Tuning a nanobody against Ubiquitin-related modifier 1 homolog

The target is Ubiquitin-related modifier 1 homolog, from seed plants.

Target sequence: MHLTLEFGGGLELLCQSTKIHSVDVKPKPGEDKLTMRDLLVWVESNLIKERPEMFMKGDSVRPGVLVLINDCDWELCGSLDTELEEKDNVVFISTLHGG

Starting nanobody, numbered sequentially: QVQLVESGGGSVQAGGSLRLSCAASGSTDGIKMIGWYRQAPGKQRELVAAIINYDYLYYADFVKGRFTISRDNAKNTVYLQMNSLKPEDTAVYYCKARTIDYEDPDTYVNYWGQGTQVTVSS

Backbone model:
């Protein structure tokens, strides 16, 4: 599944300062759908090169990270259980700086 | 508690302009994100524009170049300047703020305004 992932608010520093990533993430074997839960596991393993605690808390993002899926706030769409589609745009923006 | 009051909605012909205002009151010091969402009938509520950490501006791809978000800190008011309006911009526009929970700083609280109707006719 091809996705565009964008990092902002300083999170790009965890990914070697690359803000936008064009990625191909495969669903679990026997599945044709990818969830945000699956994507976060992939992102932590493949894109986060340092200080993963600044992005993740448990199996989700830190509470101060805003998550958008095609400009829809993920909290309005199903959060970790949101199903992704081909060419979806996922944005992670930290709100932790400034406070 | 944060309270958000939107104003400036109304009816306008295509190609016209409107300026929406969102006045914030209450415990506003903890606001980490404030911005505009919209919801058209039968659609999900979607982000239009936001100010994050005072000066990080985010715009949805569908409104870039036509809308400008700005903030007047003295008035605790956020504006959405909407130019070149199209009938597909017809929606209820909501102000949203995301604040720190002072009792648990790892927890954020979302506040929504009641919304203001924008209607764009051809």
């Amino acid at each position: 599944m091809h996705l565009t992932l964008e990092f902002g608010g300083g999170l790009e520093l965890l990914c070697q300062s690359t803000k936008i990533h064009s990625v191909d993430v495969k669903p679990k074997p026997g599945e044709d759908k990818l969830t945000m839960r699956d994507l976060l596991v992939w992102v932590e393993s493949n894109l986060i090169k340092e200080r993963p605690e600044m992005f993740m808390k448990g199996d989700s993002v830190r509470p101060g990270v805003l998550v958008l899926i095609n400009d829809c706030d993920w909290e309005l769409c199903g959060s970790l259980d949101t199903e992704l589609e081909e060419k979806d745009n996922v944005v992670f923006i930290s709100t932790l700086h400034g406070g | 508690q944060v309270q958000l009051v939107e104003s400036g909605g109304g009816s306008v012909q295509a190609g016209g302009s409107l300026r929406l205002s969102c006045a914030a009151s209450g415990s506003t010091d903890g606001i980490k994100m404030i911005g505009w969402y919209r919801q058209a009938p039968g659609k999900q509520r979607e982000l239009v524009a936001a100010i994050i950490n005072y000066d990080y501006l985010y715009y949805a791809d569908f409104v870039k170049g036509r809308f400008t978000i700005s903030r007047d800190n003295a008035k605790n008011t956020v504006y959405l300047q909407m130019n070149s309006l199209k009938p597909e911009d017809t929606a209820v526009y909501y102000c949203k703020a995301r604040t720190i929970d002072y009792e648990d700083p790892d927890t954020y609280v979302n506040y929504w305004g009641q919304g203001t109707q924008v209607t764009v006719s051809s």

Nothing here was measured in a lab: every structure and every outcome is a computed prediction.

Q: Is there any binding benefit from K32N, M33L, I100V and Y108V together?

A: Yes, a predicted benefit over the starting design. In CDR1, K32 only grazes target T95, whereas the shorter N32 hydrogen-bonds to both its backbone and side chain. L33 reaches target L66, where methionine had no lasting contact. In CDR3, V100 picks up target L96, while V108 keeps target P63 but gives up the tyrosine's contacts with G64 and L96. No single mutation can take the credit. All four carry forward into the reference, the best design so far.

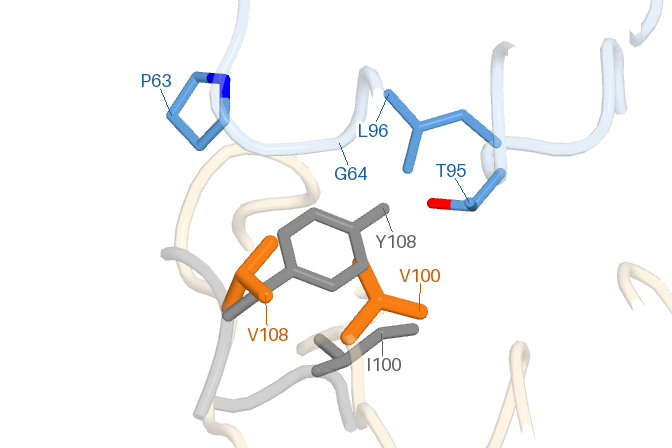
Y108V and I100V near target P63, G64, T95 and L96, with old side chains gray, new ones orange and target residues blue. In every panel, a dashed line is a polar contact in that particular model; the text goes by what most predictions agree on, which may be fewer bonds.

Q: Do Y56D, Y58N, D106E and V108P make the binder stick better?

A: No, predicted binding is far worse. In the reference, CDR2's Y56 covers target G8, G9 and I93, and Y58 covers L68, V91 and I93. CDR3's D106 forms salt bridges with target K57 and R62, and V108 meets P63. The variant cannot be placed reliably, so its contacts are unknown. Replacing two rings with small polar groups on a largely hydrophobic surface is a plausible cause.

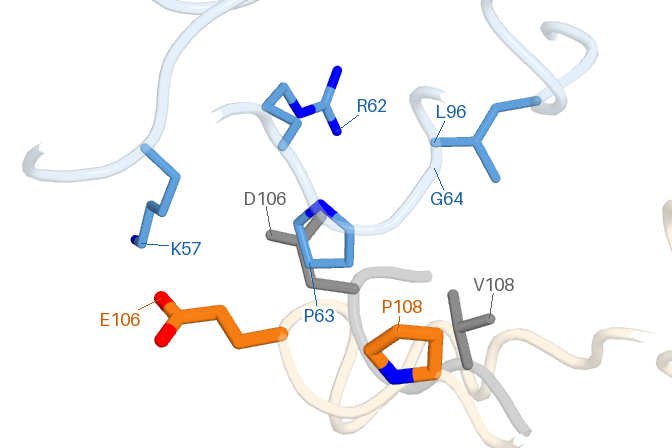
D106E and V108P with target K57, R62, P63, G64 and L96.

Q: Which direction does affinity move with P105D?

A: Nowhere much, in the prediction. This CDR3 proline only brushes target R62 and L96. The aspartate forms a salt bridge with target K57, and binder Y102 gains contacts with T95 and L96, but binder D106 loses some contact with K57. The two neighboring acids may simply be sharing one lysine. The reference stays.

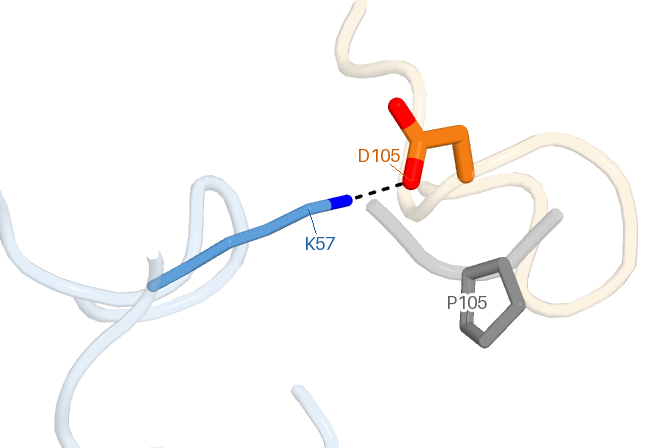
P105D beside target K57, with the old binder laid onto the new pose.

Q: How does the variant with R98G and V100L bind compared with the reference?

A: More weakly, by prediction. In CDR3, glycine gives up R98's salt bridge with target E75, while L100 touches target L96 just as valine does. Binder Y37 and D106 also lose contacts. The missing arginine is the likelier cause, though this pair cannot establish that.

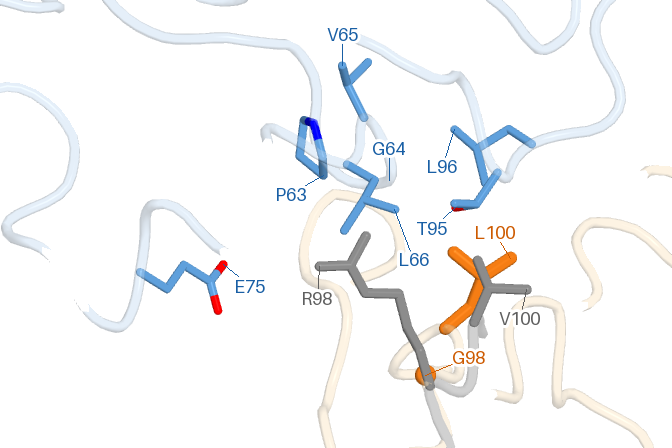
R98G and V100L with target P63 to L66, E75, T95 and L96.

Q: Is there any benefit from Y56S with R98V?

A: None; the pair is a predicted liability. Serine in CDR2 loses the tyrosine's hold on target G8, G9 and I93. Valine in CDR3 has no charge to offer target E75 and only skims T95. Either loss could account for the decline.

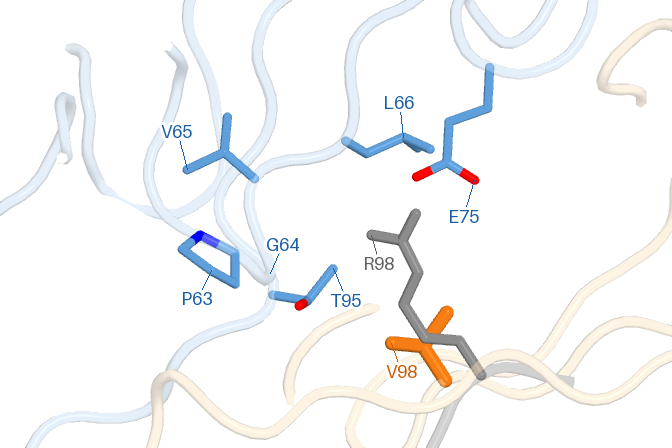
R98V with target P63 to L66, E75 and T95.

Q: Does I52T make the binder stick better?

A: Yes, it improves predicted binding. In CDR2, I52 rests against target I93 and T95, whereas threonine makes only glancing contact with S94 and T95. The gains appear elsewhere: binder Y54 hydrogen-bonds to the backbone of target G9 and S94, and binder R98 to that of V65. Binder N53 loses contacts with T95 and H97, and D106 its bridge to R62. The smaller side chain may let the loops settle more favorably. I52T joins the reference.

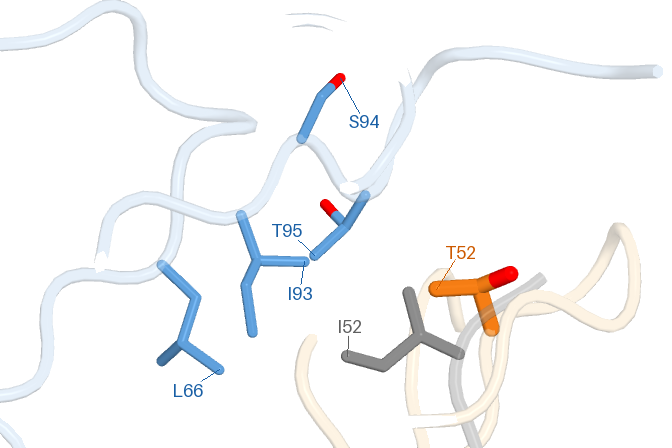
I52T with target L66, I93, S94 and T95.

Q: Which way does affinity move with Y54D, Y58F, V108I and N110D?

A: Sharply downward, in the prediction. In CDR2, D54 loses the tyrosine's hydrogen bonds to target G9 and S94 and its contact with H97, while F58 keeps L68, V91 and I93. In CDR3, I108 adds target G64 to P63. N110's hydrogen bond to target E75 gives way to two negative charges close together, and binder R98 loses its bonds to the target backbone. The two aspartates look the likeliest culprits, but neither is tested alone.

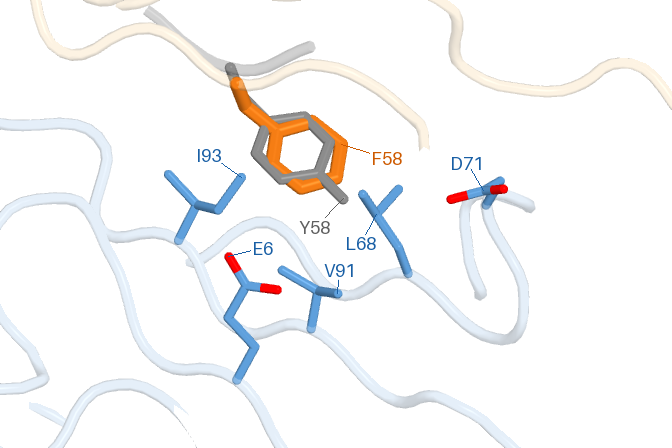
Y58F with target E6, L68, D71, V91 and I93.

Q: How does the variant with L33S, Y56W, V100Y and D106S compare with the reference?

A: It is predicted to bind far more weakly. The mutations shrink CDR1's L33, which lies against target T95, and remove the charge that CDR3's D106 offers target K57. They also add bulk where Y56 meets target G8, G9 and I93 and where V100 meets L96. No trustworthy complex emerges, so contacts cannot show which change matters.

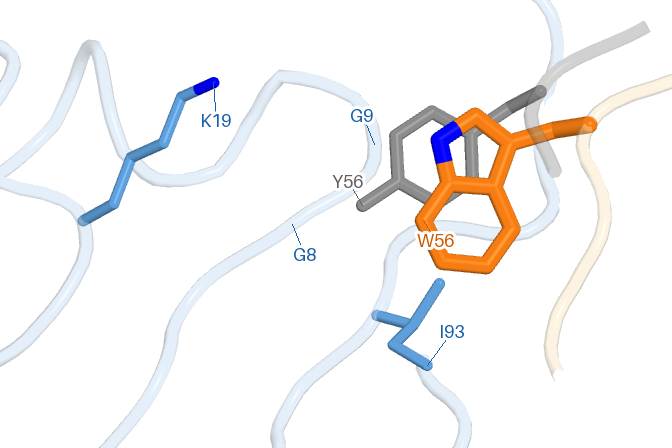
Y56W with target G8, G9, K19 and I93.

Q: Is there any benefit from R98Q?

A: None; it is a predicted liability. In this reference, CDR3's R98 bridges to target E75, hydrogen-bonds to the backbone of P63 and V65, and leans on L66. Glutamine trades all of that for contact and a hydrogen bond with T95. Arginine's reach and charge appear to matter, which also fits the glycine and valine variants.

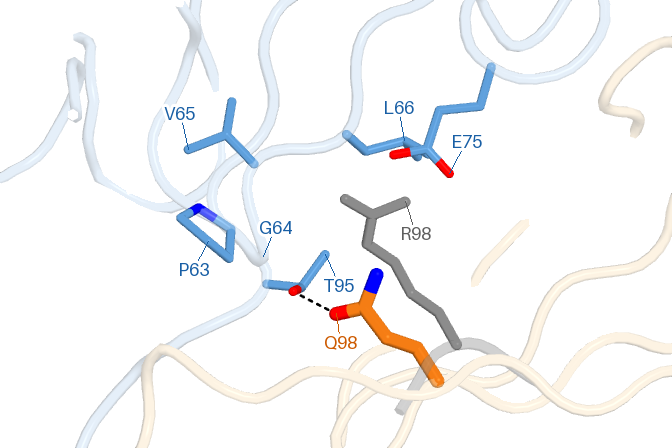
R98Q with target P63 to L66, E75 and T95.

Q: Does Y58H make the binder stick better?

A: No, predicted binding stays roughly where it was. The smaller ring in CDR2 keeps target V91 and I93 but no longer reaches L68. Covering part of this hydrophobic strand surface seems to suffice. The reference keeps its tyrosine.

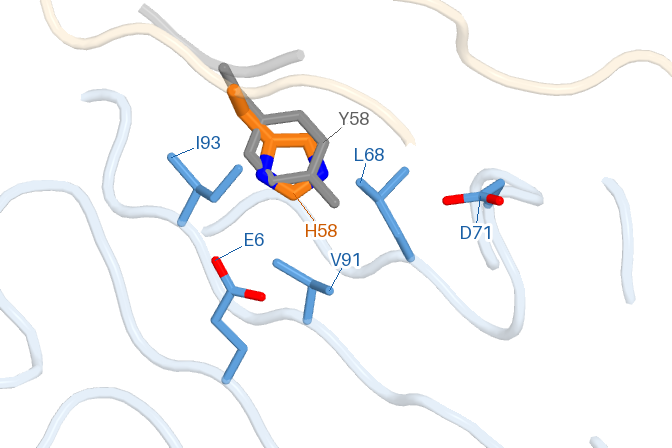
Y58H with target E6, L68, D71, V91 and I93.

Q: Which direction does affinity move with T52A?

A: Steeply downward, by prediction. Like threonine, alanine at this CDR2 position only brushes target S94 and T95, and it adds a faint touch on I93, so its own contacts explain little. However, the three hydrogen bonds from binder Y54 and R98 to the target backbone that arrived with I52T disappear. Since threonine beats both a larger and a smaller residue, its intermediate size or its hydroxyl may help position the neighbors.

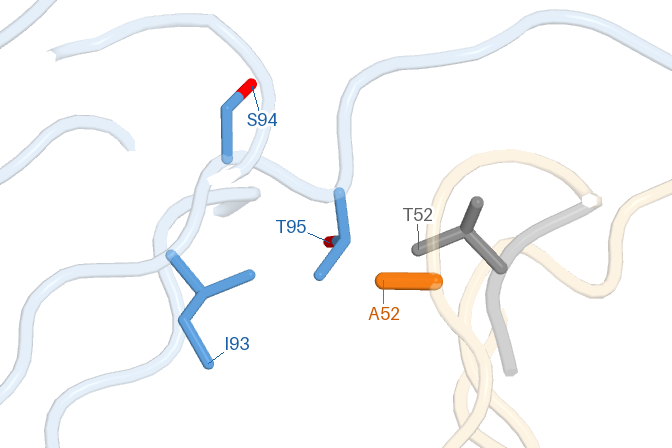
T52A with target I93, S94 and T95.

Q: How does the variant with N53H and P105D compare with the reference?

A: It is predicted to bind more tightly. In CDR2, N53 hardly reaches target T95, while histidine hydrogen-bonds to its backbone and sets its ring against L96. In CDR3, P105 grazes target P63, and D105 has no lasting contact. Binder V100 and Y102 gain contacts with P63 and L96, respectively. Histidine is the likely driver, since P105D alone was neutral, albeit on an earlier reference. Both mutations carry forward.

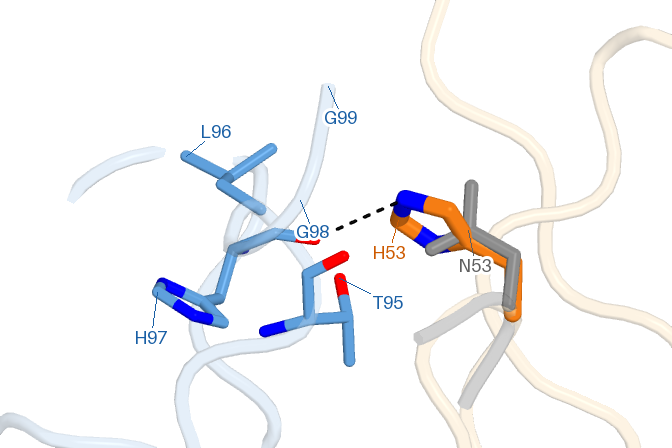
N53H with target T95, L96, H97, G98 and G99.

Q: Is there any benefit from Y58W?

A: No predicted benefit, and no harm. The larger CDR2 ring keeps target L68, V91 and I93 and adds E6, but loses the hydrogen bond that tyrosine makes to D71 in this reference. Binder E46 also ends up near D71, acid beside acid. Gains and losses may cancel, and the reference stays.

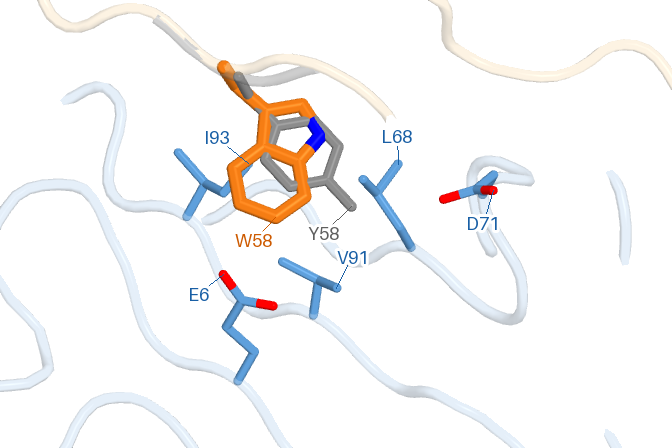
Y58W with target E6, L68, D71, V91 and I93.

Q: Do L33S and Y102L make the binder stick better?

A: No, they make predicted binding far worse. In CDR1, serine still touches target T95, but in CDR3, leucine loses Y102's contact with target L96. Binder R98 lets go of V65 and L66, and binder D61 gains a backbone hydrogen bond to D71 while bringing a like charge close. The smaller side chains may support the loops less well, though their effects cannot be separated.

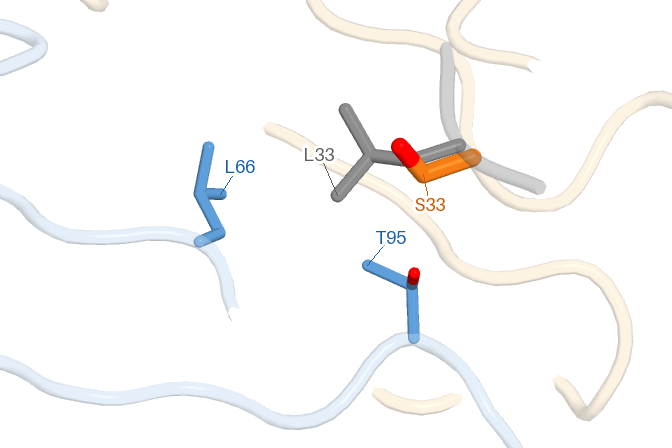
L33S with target L66 and T95.

Q: Which way does affinity move with Y56V?

A: Downward, in the prediction. Y56 in CDR2 spans target G8, G9 and I93, while valine reaches only G9. Binder H53 also loses T95 and L96, and Y54 its hydrogen bond to S94. Glycines leave the backbone exposed for a flat ring to lie on, so tyrosine may steady the whole binder loop.

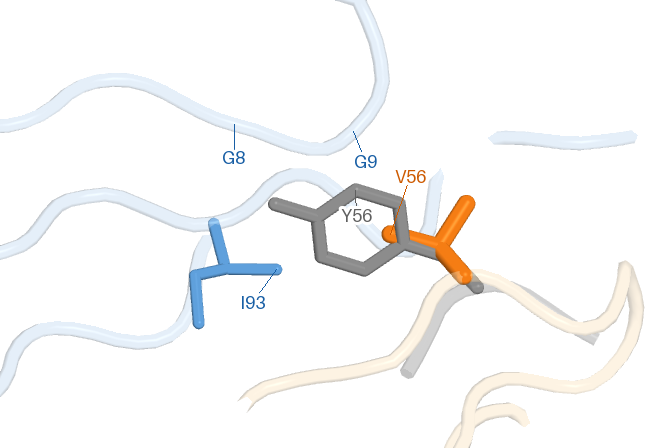
Y56V with target G8, G9 and I93.

Q: How does the variant with Y58L and D106Q compare with the reference?

A: It is expected to bind more weakly. In CDR2, leucine keeps only target I93, losing L68, V91 and the hydrogen bond to D71. In CDR3, glutamine still touches target K57 but cannot form a salt bridge, and it loses P63. Either the missing ring or the missing charge could be responsible.

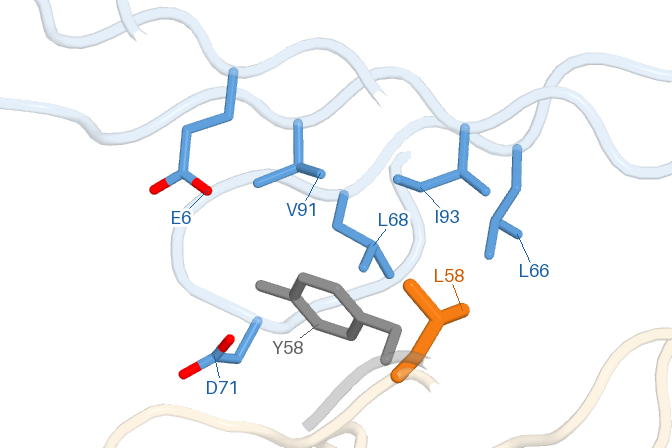
Y58L with target E6, L66, L68, D71, V91 and I93.

The best design overall carries K32N, M33L, I52T, N53H, I100V, P105D and Y108V. Its interface is confidently modelled, and its predicted binding is far better than the start's.

Final sequence: QVQLVESGGGSVQAGGSLRLSCAASGSTDGINLIGWYRQAPGKQRELVAAITHYDYLYYADFVKGRFTISRDNAKNTVYLQMNSLKPEDTAVYYCKARTVDYEDDDTVVNYWGQGTQVTVSS

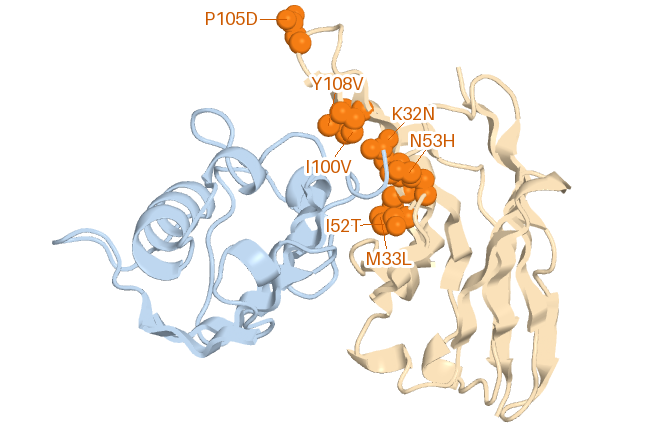
The whole final complex, with the target pale blue, the binder pale orange and side chains that differ from the start as orange spheres.

What does this target want? The predictions favor aromatic cover for its strand surface: binder Y56 over G8, G9 and I93, and a ring at 58 over V91 and I93, where tyrosine, histidine and tryptophan fare similarly. Along the target's S94 to H97 stretch, they favor backbone hydrogen bonds from binder N32, H53 and Y54, with L33 and Y102 alongside and threonine at 52.

They also favor complementary charge. Binder R98 and neutral N110 meet target E75, and D106 meets K57, with V100 and V108 against nearby P63. Binder K96 and framework Y37 hold target D73, and L47 and A60 meet D71, though these four were never varied.

The clearest things to avoid are alanine at 52, valine at 56 and losing the arginine at 98. Acids at 54 or 110, serine at 33, leucine at 102 and replacements for D106 are also suspect, but they appear only in combinations that lowered predicted binding.